# Side-chain substitutions in a minibinder against a *Pseudomonas aeruginosa* antirestriction protein

Target, the antirestriction protein or a domain of it: MQSYTVIPNEEAIDRMVRFMGMQFINFDGNIYSTFRLLSGNAYDGGLWEFREYPNGAVVMVYPSQEMVTCTCHGLMKDVEMTLEALSLVANAFVLRGIQNAAVLHGDDADAERLHDLYHGVRDAVSGLMNFVITDQGISEPTELDLLKPRSPHPESQKFYDMLD

Starting binder, 78 residues: SLADDMKAAIRDYANGRGTTDPNALKIIQAALDSVDEFPDDPEAALDRFEEKSEPLAKNIEAQRVRATLKLVFMQFIN

Predicted complex (target, then binder):
């Protein structure tokens, strides 16, 4: 059961710009190094996939089922995760980081948007839909939105543990 | 200066991405060279960049770097 659609490569950049605006430059400039640090250098390049969730969240995913041991600072222990799930952690870390930078620079509209995007990604990974991300902001889910199939990622608990 | 700001933005993106792809690296250099060629005209620099980078975008990594660097130029175009 699939809770997302894969965005074709030729449409992906435009879709990401609709999702986060020009902050996509900073997102794309940081996600690879963030993932490299999280994966303990198990990542050595390769093809990333763009996924859109029913709540309008968009993520860049490294779709590898290879398992790695990574440090979960919130639990103060190592956990085993697929590279795919760890790449979802990388998305959340980078969104939080560029949101924090926007706050520090007084870019209030970007900071508000990035806050909503961060929580939208968390909802998407958990199979939740507390709100829908639109090109213009956020909205209440419609009845049609709520009918869309969605389920939590199998490693969603580990995803949350890594973000704590 | 405008040219310095554009080149700083290109370098910041390239450093953050950390690509080792040979075609992507040539595309980054083409962006810097295009700014030097048109230091006061971001639209002309973008046009020149598109011309120089098109034959280099032979793999997905290079294509994505090229597409994102176009956005970097567009930040300087109203």
């Amino acid at each position: 059961m699939q809770s997302y659609t894969v965005i074709p490569n030729e449409e992906a950049i435009d879709r990401m710009v609709r999702f986060m605006g020009m902050q996509f430059i900073n997102f794309d400039g940081n996600i690879y190094s963030t993932f490299r640090l999280l994966s303990g250098n198990a990542y050595d390049g390769g093809l990333w996939e763009f996924r859109e969730y029913p709540n309008g969240a968009v993520v860049m995913v490294y779709p590898s089922q290879e398992m790695v041991t990574c440090t979960c600072h919130g639990l103060m222990k190592d956990v085993e995760m697929t590279l795919e799930a760890l790449s979802l952690v990388a998305n959340a870390f980078v969104l939080r980081g560029i949101q924090n930078a926007a706050v520090l620079h007084g870019d209030d509209a970007d900071a508000e948007r990035l806050h909503d995007l961060y929580h939208g990604v968390r909802d998407a990974v958990s199979g939740l839909m507390n709100f829908v991300i639109t090109d213009q902001g956020i909205s209440e889910p419609t009845e049609l939105d709520l009918l869309k199939p969605r389920s939590p990622h199998p490693e969603s608990q580990k995803f949350y543990d890594m973000l704590d | 200066s405008l040219a310095d700001d554009m080149k700083a933005a290109i370098r910041d993106y390239a450093n953050g991405r950390g690509t080792t792809d040979p075609n992507a690296l040539k595309i980054i250099q083409a962006a810097l060279d295009s700014v030097d060629e048109f230091p006061d005209d971001p639209e002309a620099a973008l046009d020149r960049f598109e011309e120089k980078s098109e034959p280099l975008a032979k793999n997905i990594e290079a294509q994505r770097v090229r597409a994102t660097l176009k956005l970097v130029f567009m930040q300087f175009i109203n």

The target site comprises helical residues, among them Asn9, Ile13, Asp14, Val17, Met22, Ile25, Asp28, Gly29 and Tyr32, along with Leu47 and Trp48 in a loop and Phe50 on a strand. The binder meets it with helices 1 and 4.

All structures and changes in binding described here come from computation, not experiment. Each mutant carries one substitution in the binder and is compared with the incumbent, the best design up to that point.

## Threonine 68 to valine

Thr68, on binder helix 4, packs against target Ile25. The substitution is predicted to be advantageous, and the mutant becomes the incumbent. Valine keeps the contact while exchanging a hydroxyl for a methyl, which probably suits this nonpolar neighbor. Binder Arg64 meanwhile gains packing on target Ile13 but loses its hydrogen bonds to Asn9 and the Trp48 backbone.

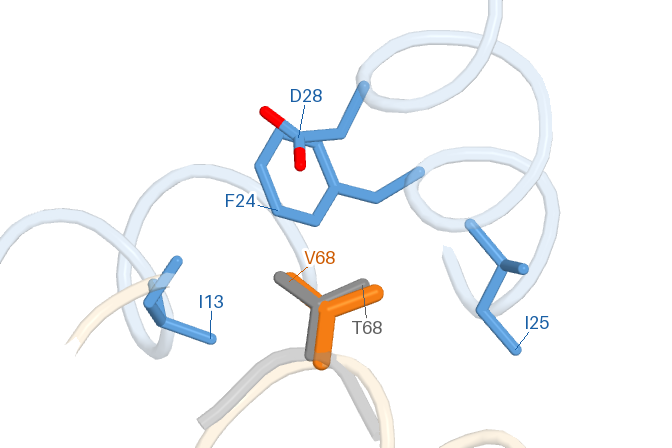
Threonine 68 to valine, with the old side chain in gray, the new one in orange, and target Ile13, Phe24, Ile25 and Asp28 in blue. Throughout, dashed lines are the polar contacts of just the one model drawn; only those that persist from model to model count as bonds in the text.

## Alanine 67 to histidine

Ala67, also on helix 4, only grazes target Ile13. With histidine, the modelled interface improves greatly, and the substitution is carried forward. His67 packs on Ile13 and hydrogen-bonds to target Asp14, apparently filling space that a methyl group cannot reach. Binder Arg64 also recovers its hydrogen bonds, and binder Ile60 gains packing on target Asn9.

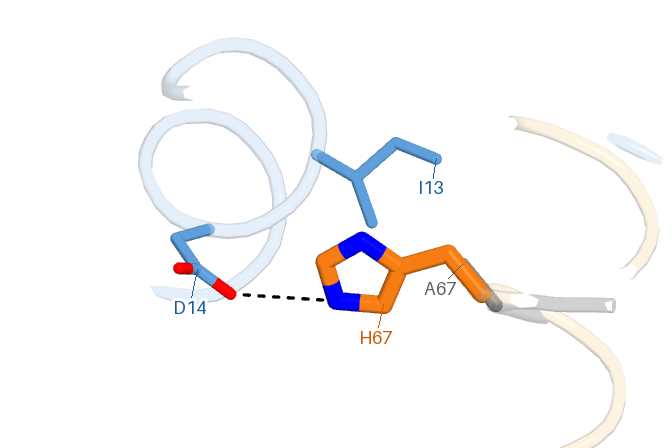
Alanine 67 to histidine, beside target Ile13 and Asp14.

## Leucine 71 to tryptophan

Leu71, a turn further along, rests on target Met22 and Ile25. Tryptophan is predicted to weaken binding sharply and is not kept. It adds packing on target Val17 and a hydrogen bond to Asp14, but binder Val68 shifts from target Ile25 to Ile13, and binder Arg64 leaves Ile13. The bulky indole may disturb the surrounding fit.

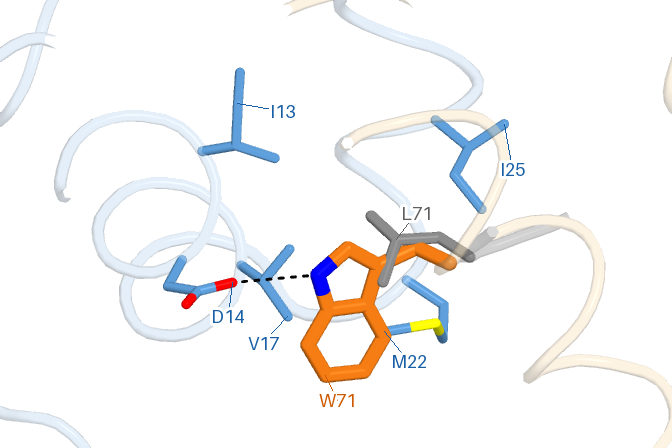
Leucine 71 to tryptophan, with target Ile13, Asp14, Val17, Met22 and Ile25.

## Arginine 64 to tyrosine

Arg64, on helix 4, hydrogen-bonds to target Asn9 and the Trp48 backbone, and packs on Ile13 and Phe50. The modelled interface deteriorates badly in this mutant, so the incumbent stays. Tyrosine retains that packing but contacts and hydrogen-bonds to target Asp28 in place of arginine's polar partners. Binder Ile60 and Val68 lose their packing, suggesting that the helix sits less well.

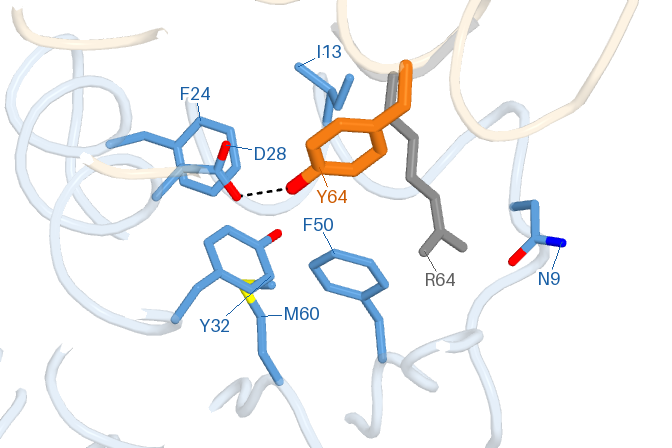
Arginine 64 to tyrosine, among target residues including Asn9, Ile13, Asp28 and Phe50.

## Isoleucine 60 to proline

Ile60, earlier in helix 4, lies against target Asn9 and Leu47. Proline is predicted to be highly damaging and is discarded. It makes no lasting target contact. Binder Arg64 swaps its usual polar partners for target Asp28 and Tyr32, and binder His67 loses its bond to Asp14. Both lost packing and local distortion by proline, which lacks a backbone NH, could contribute.

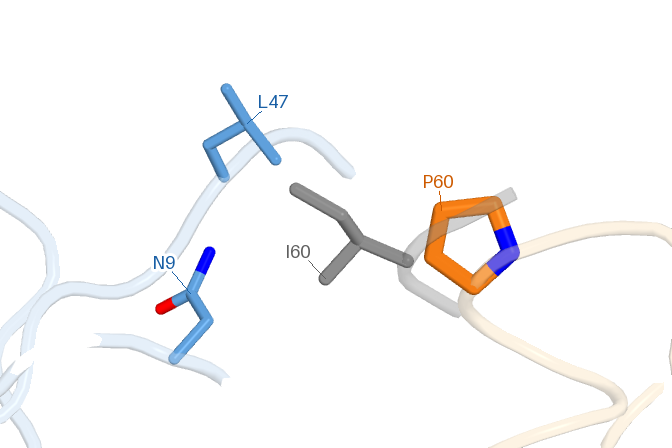
Isoleucine 60 to proline, near target Asn9 and Leu47.

## Valine 68 to alanine

The incumbent's Val68 packs on target Ile25. Predicted binding is much weaker with alanine, so valine remains. Ala68 merely brushes target Ile13 and Asp28 and no longer reaches Ile25, probably leaving a gap in the nonpolar interface.

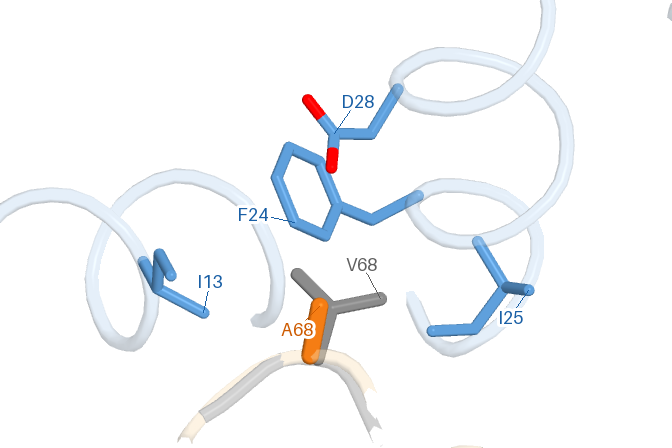
Valine 68 to alanine, with target Ile13, Phe24, Ile25 and Asp28.

## Arginine 64 to glutamine

Arg64 spans the target's Asn9, Ile13, Trp48 and Phe50. This substitution is predicted to weaken binding, and the incumbent is unchanged. Glutamine makes only glancing contact with Asn9, Ile13 and Phe50. Its amide can donate hydrogen bonds, but the side chain seems too short to reproduce arginine's.

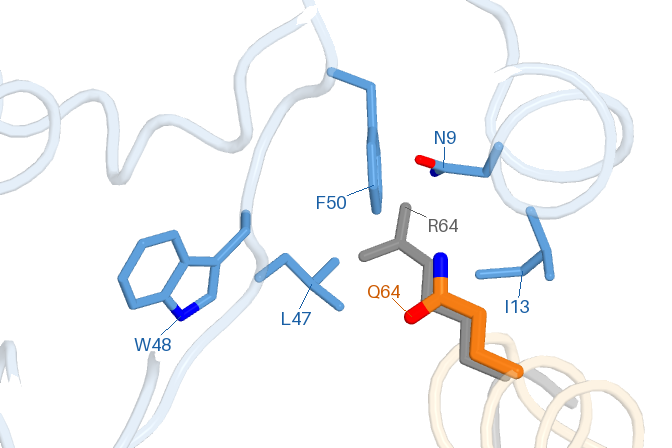
Arginine 64 to glutamine, with target Asn9, Ile13, Leu47, Trp48 and Phe50.

## Arginine 17 to tryptophan

Arg17, on binder helix 1, forms a salt bridge with target Asp28 and both packs on and hydrogen-bonds to Tyr32. Tryptophan is predicted to be severely damaging and is dropped. The mutant cannot be placed reliably on the target, so its contacts are unknown. Loss of the charge pairing is a plausible cause.

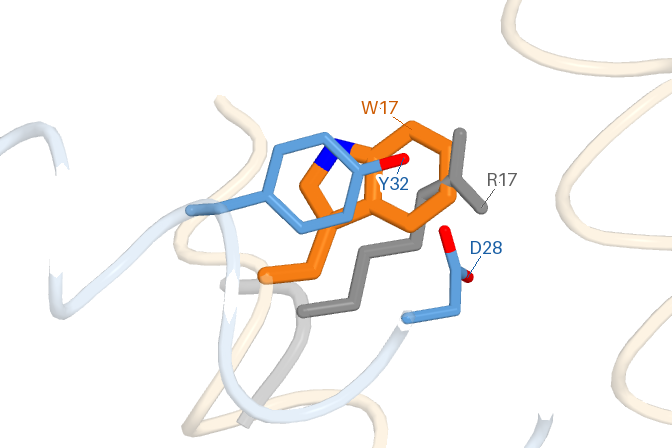
Arginine 17 to tryptophan, beside target Asp28 and Tyr32.

## Leucine 71 to isoleucine

Leu71 contacts target Met22 and Ile25. With its isomer in place, the modelled interface deteriorates markedly, and leucine is retained. Isoleucine touches the same residues, yet binder Val68 loses target Ile25 and binder Arg64 loses Ile13, as in the tryptophan mutant. Branching next to the backbone may fit poorly here, although the contacts hardly explain so large an effect.

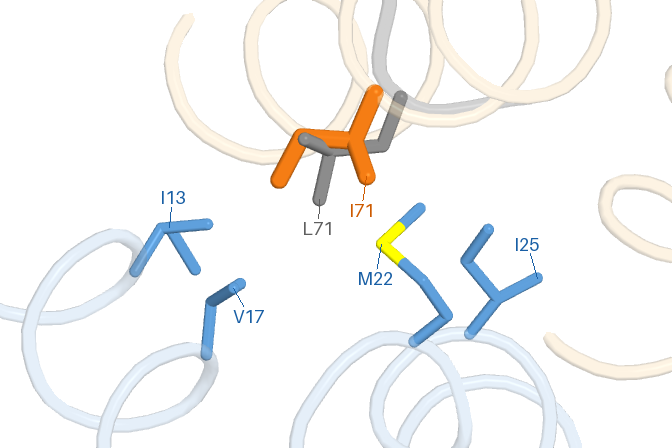
Leucine 71 to isoleucine, with target Ile13, Val17, Met22 and Ile25.

## Arginine 17 to glutamate

Arg17 pairs with target Asp28 and leans on Tyr32. Reversing its charge is predicted to weaken binding drastically, so arginine stays. No dependable bound arrangement emerges. Glutamate would probably repel Asp28, but since neutral tryptophan also fares badly, losing arginine's interactions may be enough.

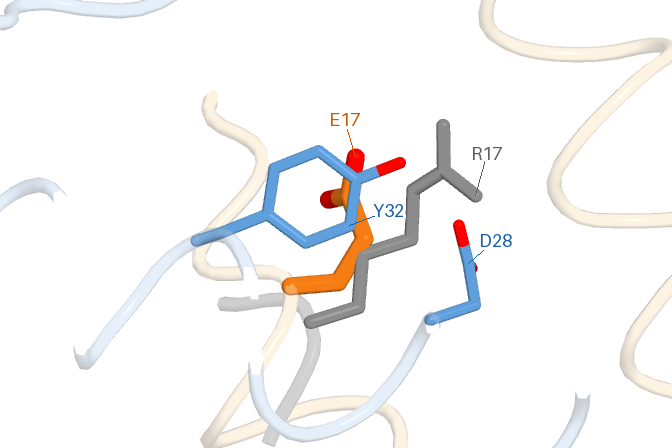
Arginine 17 to glutamate, beside target Asp28 and Tyr32.

## Glutamine 75 to alanine

Gln75, late in helix 4, packs on target Ile25. Alanine is predicted to be tolerated, with no clear change, and the incumbent stands. Ala75 just skims target Met22, while binder Leu71 gains contact with target Val17. Either the glutamine contributes little or this adjustment offsets its loss.

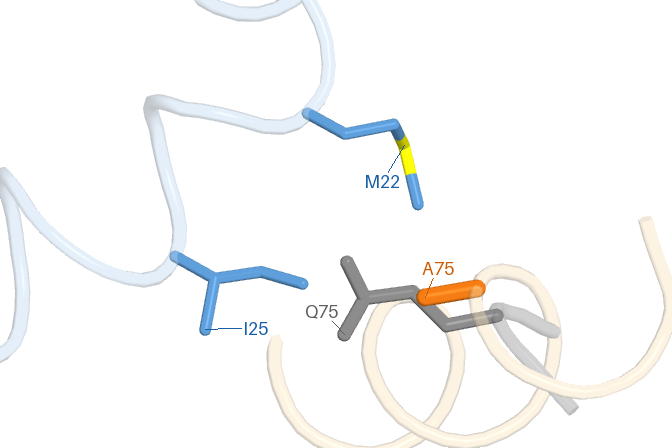
Glutamine 75 to alanine, near target Met22 and Ile25.

## Valine 68 to lysine

Val68 sits against the hydrocarbon side chain of target Ile25. Lysine is predicted to be very damaging and is not adopted. The model gives no trustworthy placement for this mutant. Despite target Asp28 nearby, a long, charged side chain probably cannot be accommodated where compact valine fits.

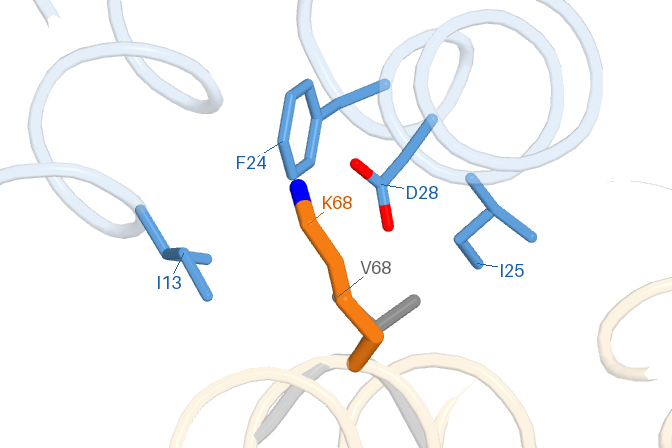
Valine 68 to lysine, with the mutant laid onto the earlier design's pose beside target Ile13, Phe24, Ile25 and Asp28.

## Arginine 64 to leucine

Arg64 combines hydrogen bonds to target Asn9 and Trp48 with packing on Ile13 and Phe50. The modelled interface deteriorates steeply, leaving the incumbent in place. Of those partners leucine keeps only Ile13, and binder His67 loses its bond to target Asp14. Binder Arg17 gains a backbone hydrogen bond to target Gly29 and binder Val68 meets Asp28, but these apparently cannot replace arginine's polar anchoring.

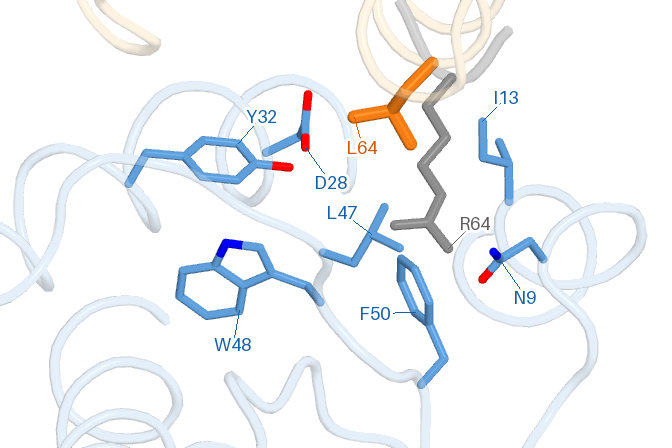
Arginine 64 to leucine, among target residues including Asn9, Ile13, Trp48 and Phe50.

## Leucine 71 to tyrosine

Leu71 covers target Met22 and Ile25. Tyrosine is predicted to strengthen binding, and this mutant becomes the incumbent. Tyr71 keeps those contacts, extends to target Ile13 and Val17, and hydrogen-bonds to Asp14. Binder Arg64 leaves Ile13, while binder Val68 gains it and still holds Ile25. Tryptophan also bonds to Asp14, so the advantage more likely lies in a ring that fits without dislodging Val68.

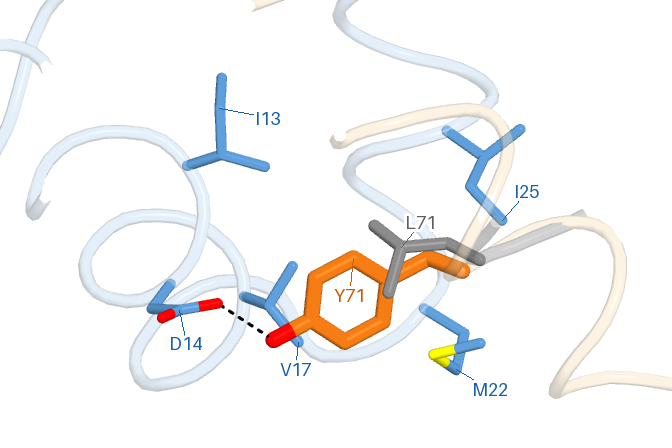
Leucine 71 to tyrosine, with target Ile13, Asp14, Val17, Met22 and Ile25.

## Arginine 64 to isoleucine

In the new incumbent, Arg64 hydrogen-bonds to target Asn9 and the Trp48 backbone and packs on Phe50. Isoleucine is predicted to weaken binding substantially and is set aside. It packs only on target Ile13, and binder Gln63 loses a hydrogen bond to Asn9. Binder Arg17 and Val68 gain the same contacts as in the leucine 64 mutant. Again, the likely deficit is arginine's reach and hydrogen bonding.

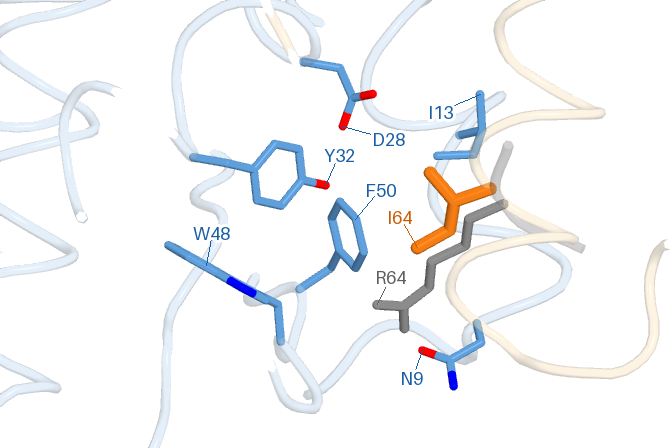
Arginine 64 to isoleucine, among target residues including Asn9, Ile13, Trp48 and Phe50.

## The final design

The best design combines threonine 68 to valine, alanine 67 to histidine and leucine 71 to tyrosine. Its interface is modelled with confidence, and its predicted binding is far stronger than that of the starting design.

Final binder: SLADDMKAAIRDYANGRGTTDPNALKIIQAALDSVDEFPDDPEAALDRFEEKSEPLAKNIEAQRVRHVLKYVFMQFIN

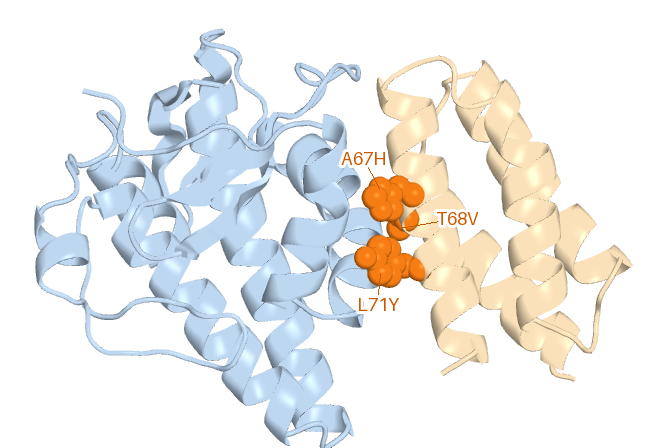
The final complex, with the target in pale blue, the binder in pale orange and the side chains that differ from the start as orange spheres.

## What this target wants from a binder

The predictions favor a helix that covers the target's nonpolar Ile13, Val17, Met22 and Ile25 while hydrogen-bonding to nearby polar groups. Binder position 68 prefers compact, nonpolar valine. Histidine at 67 and tyrosine at 71 each supply a ring for packing and a polar group for target Asp14.

The models also favor keeping both binder arginines: Arg17 for target Asp28 and Tyr32, and Arg64 for target Asn9, the Trp48 backbone and Phe50. Binder Ile60 covers target Asn9 and Leu47, though it is compared only with proline. Binder Tyr13, Gln63 and Val72 also make contact but are untested, and position 75 tolerates alanine.

The substitutions predicted to be worth avoiding are proline at 60, alanine or lysine at 68, isoleucine or tryptophan at 71, and every replacement tried for either arginine. Extra contacts appear useful only when the neighboring side chains still fit.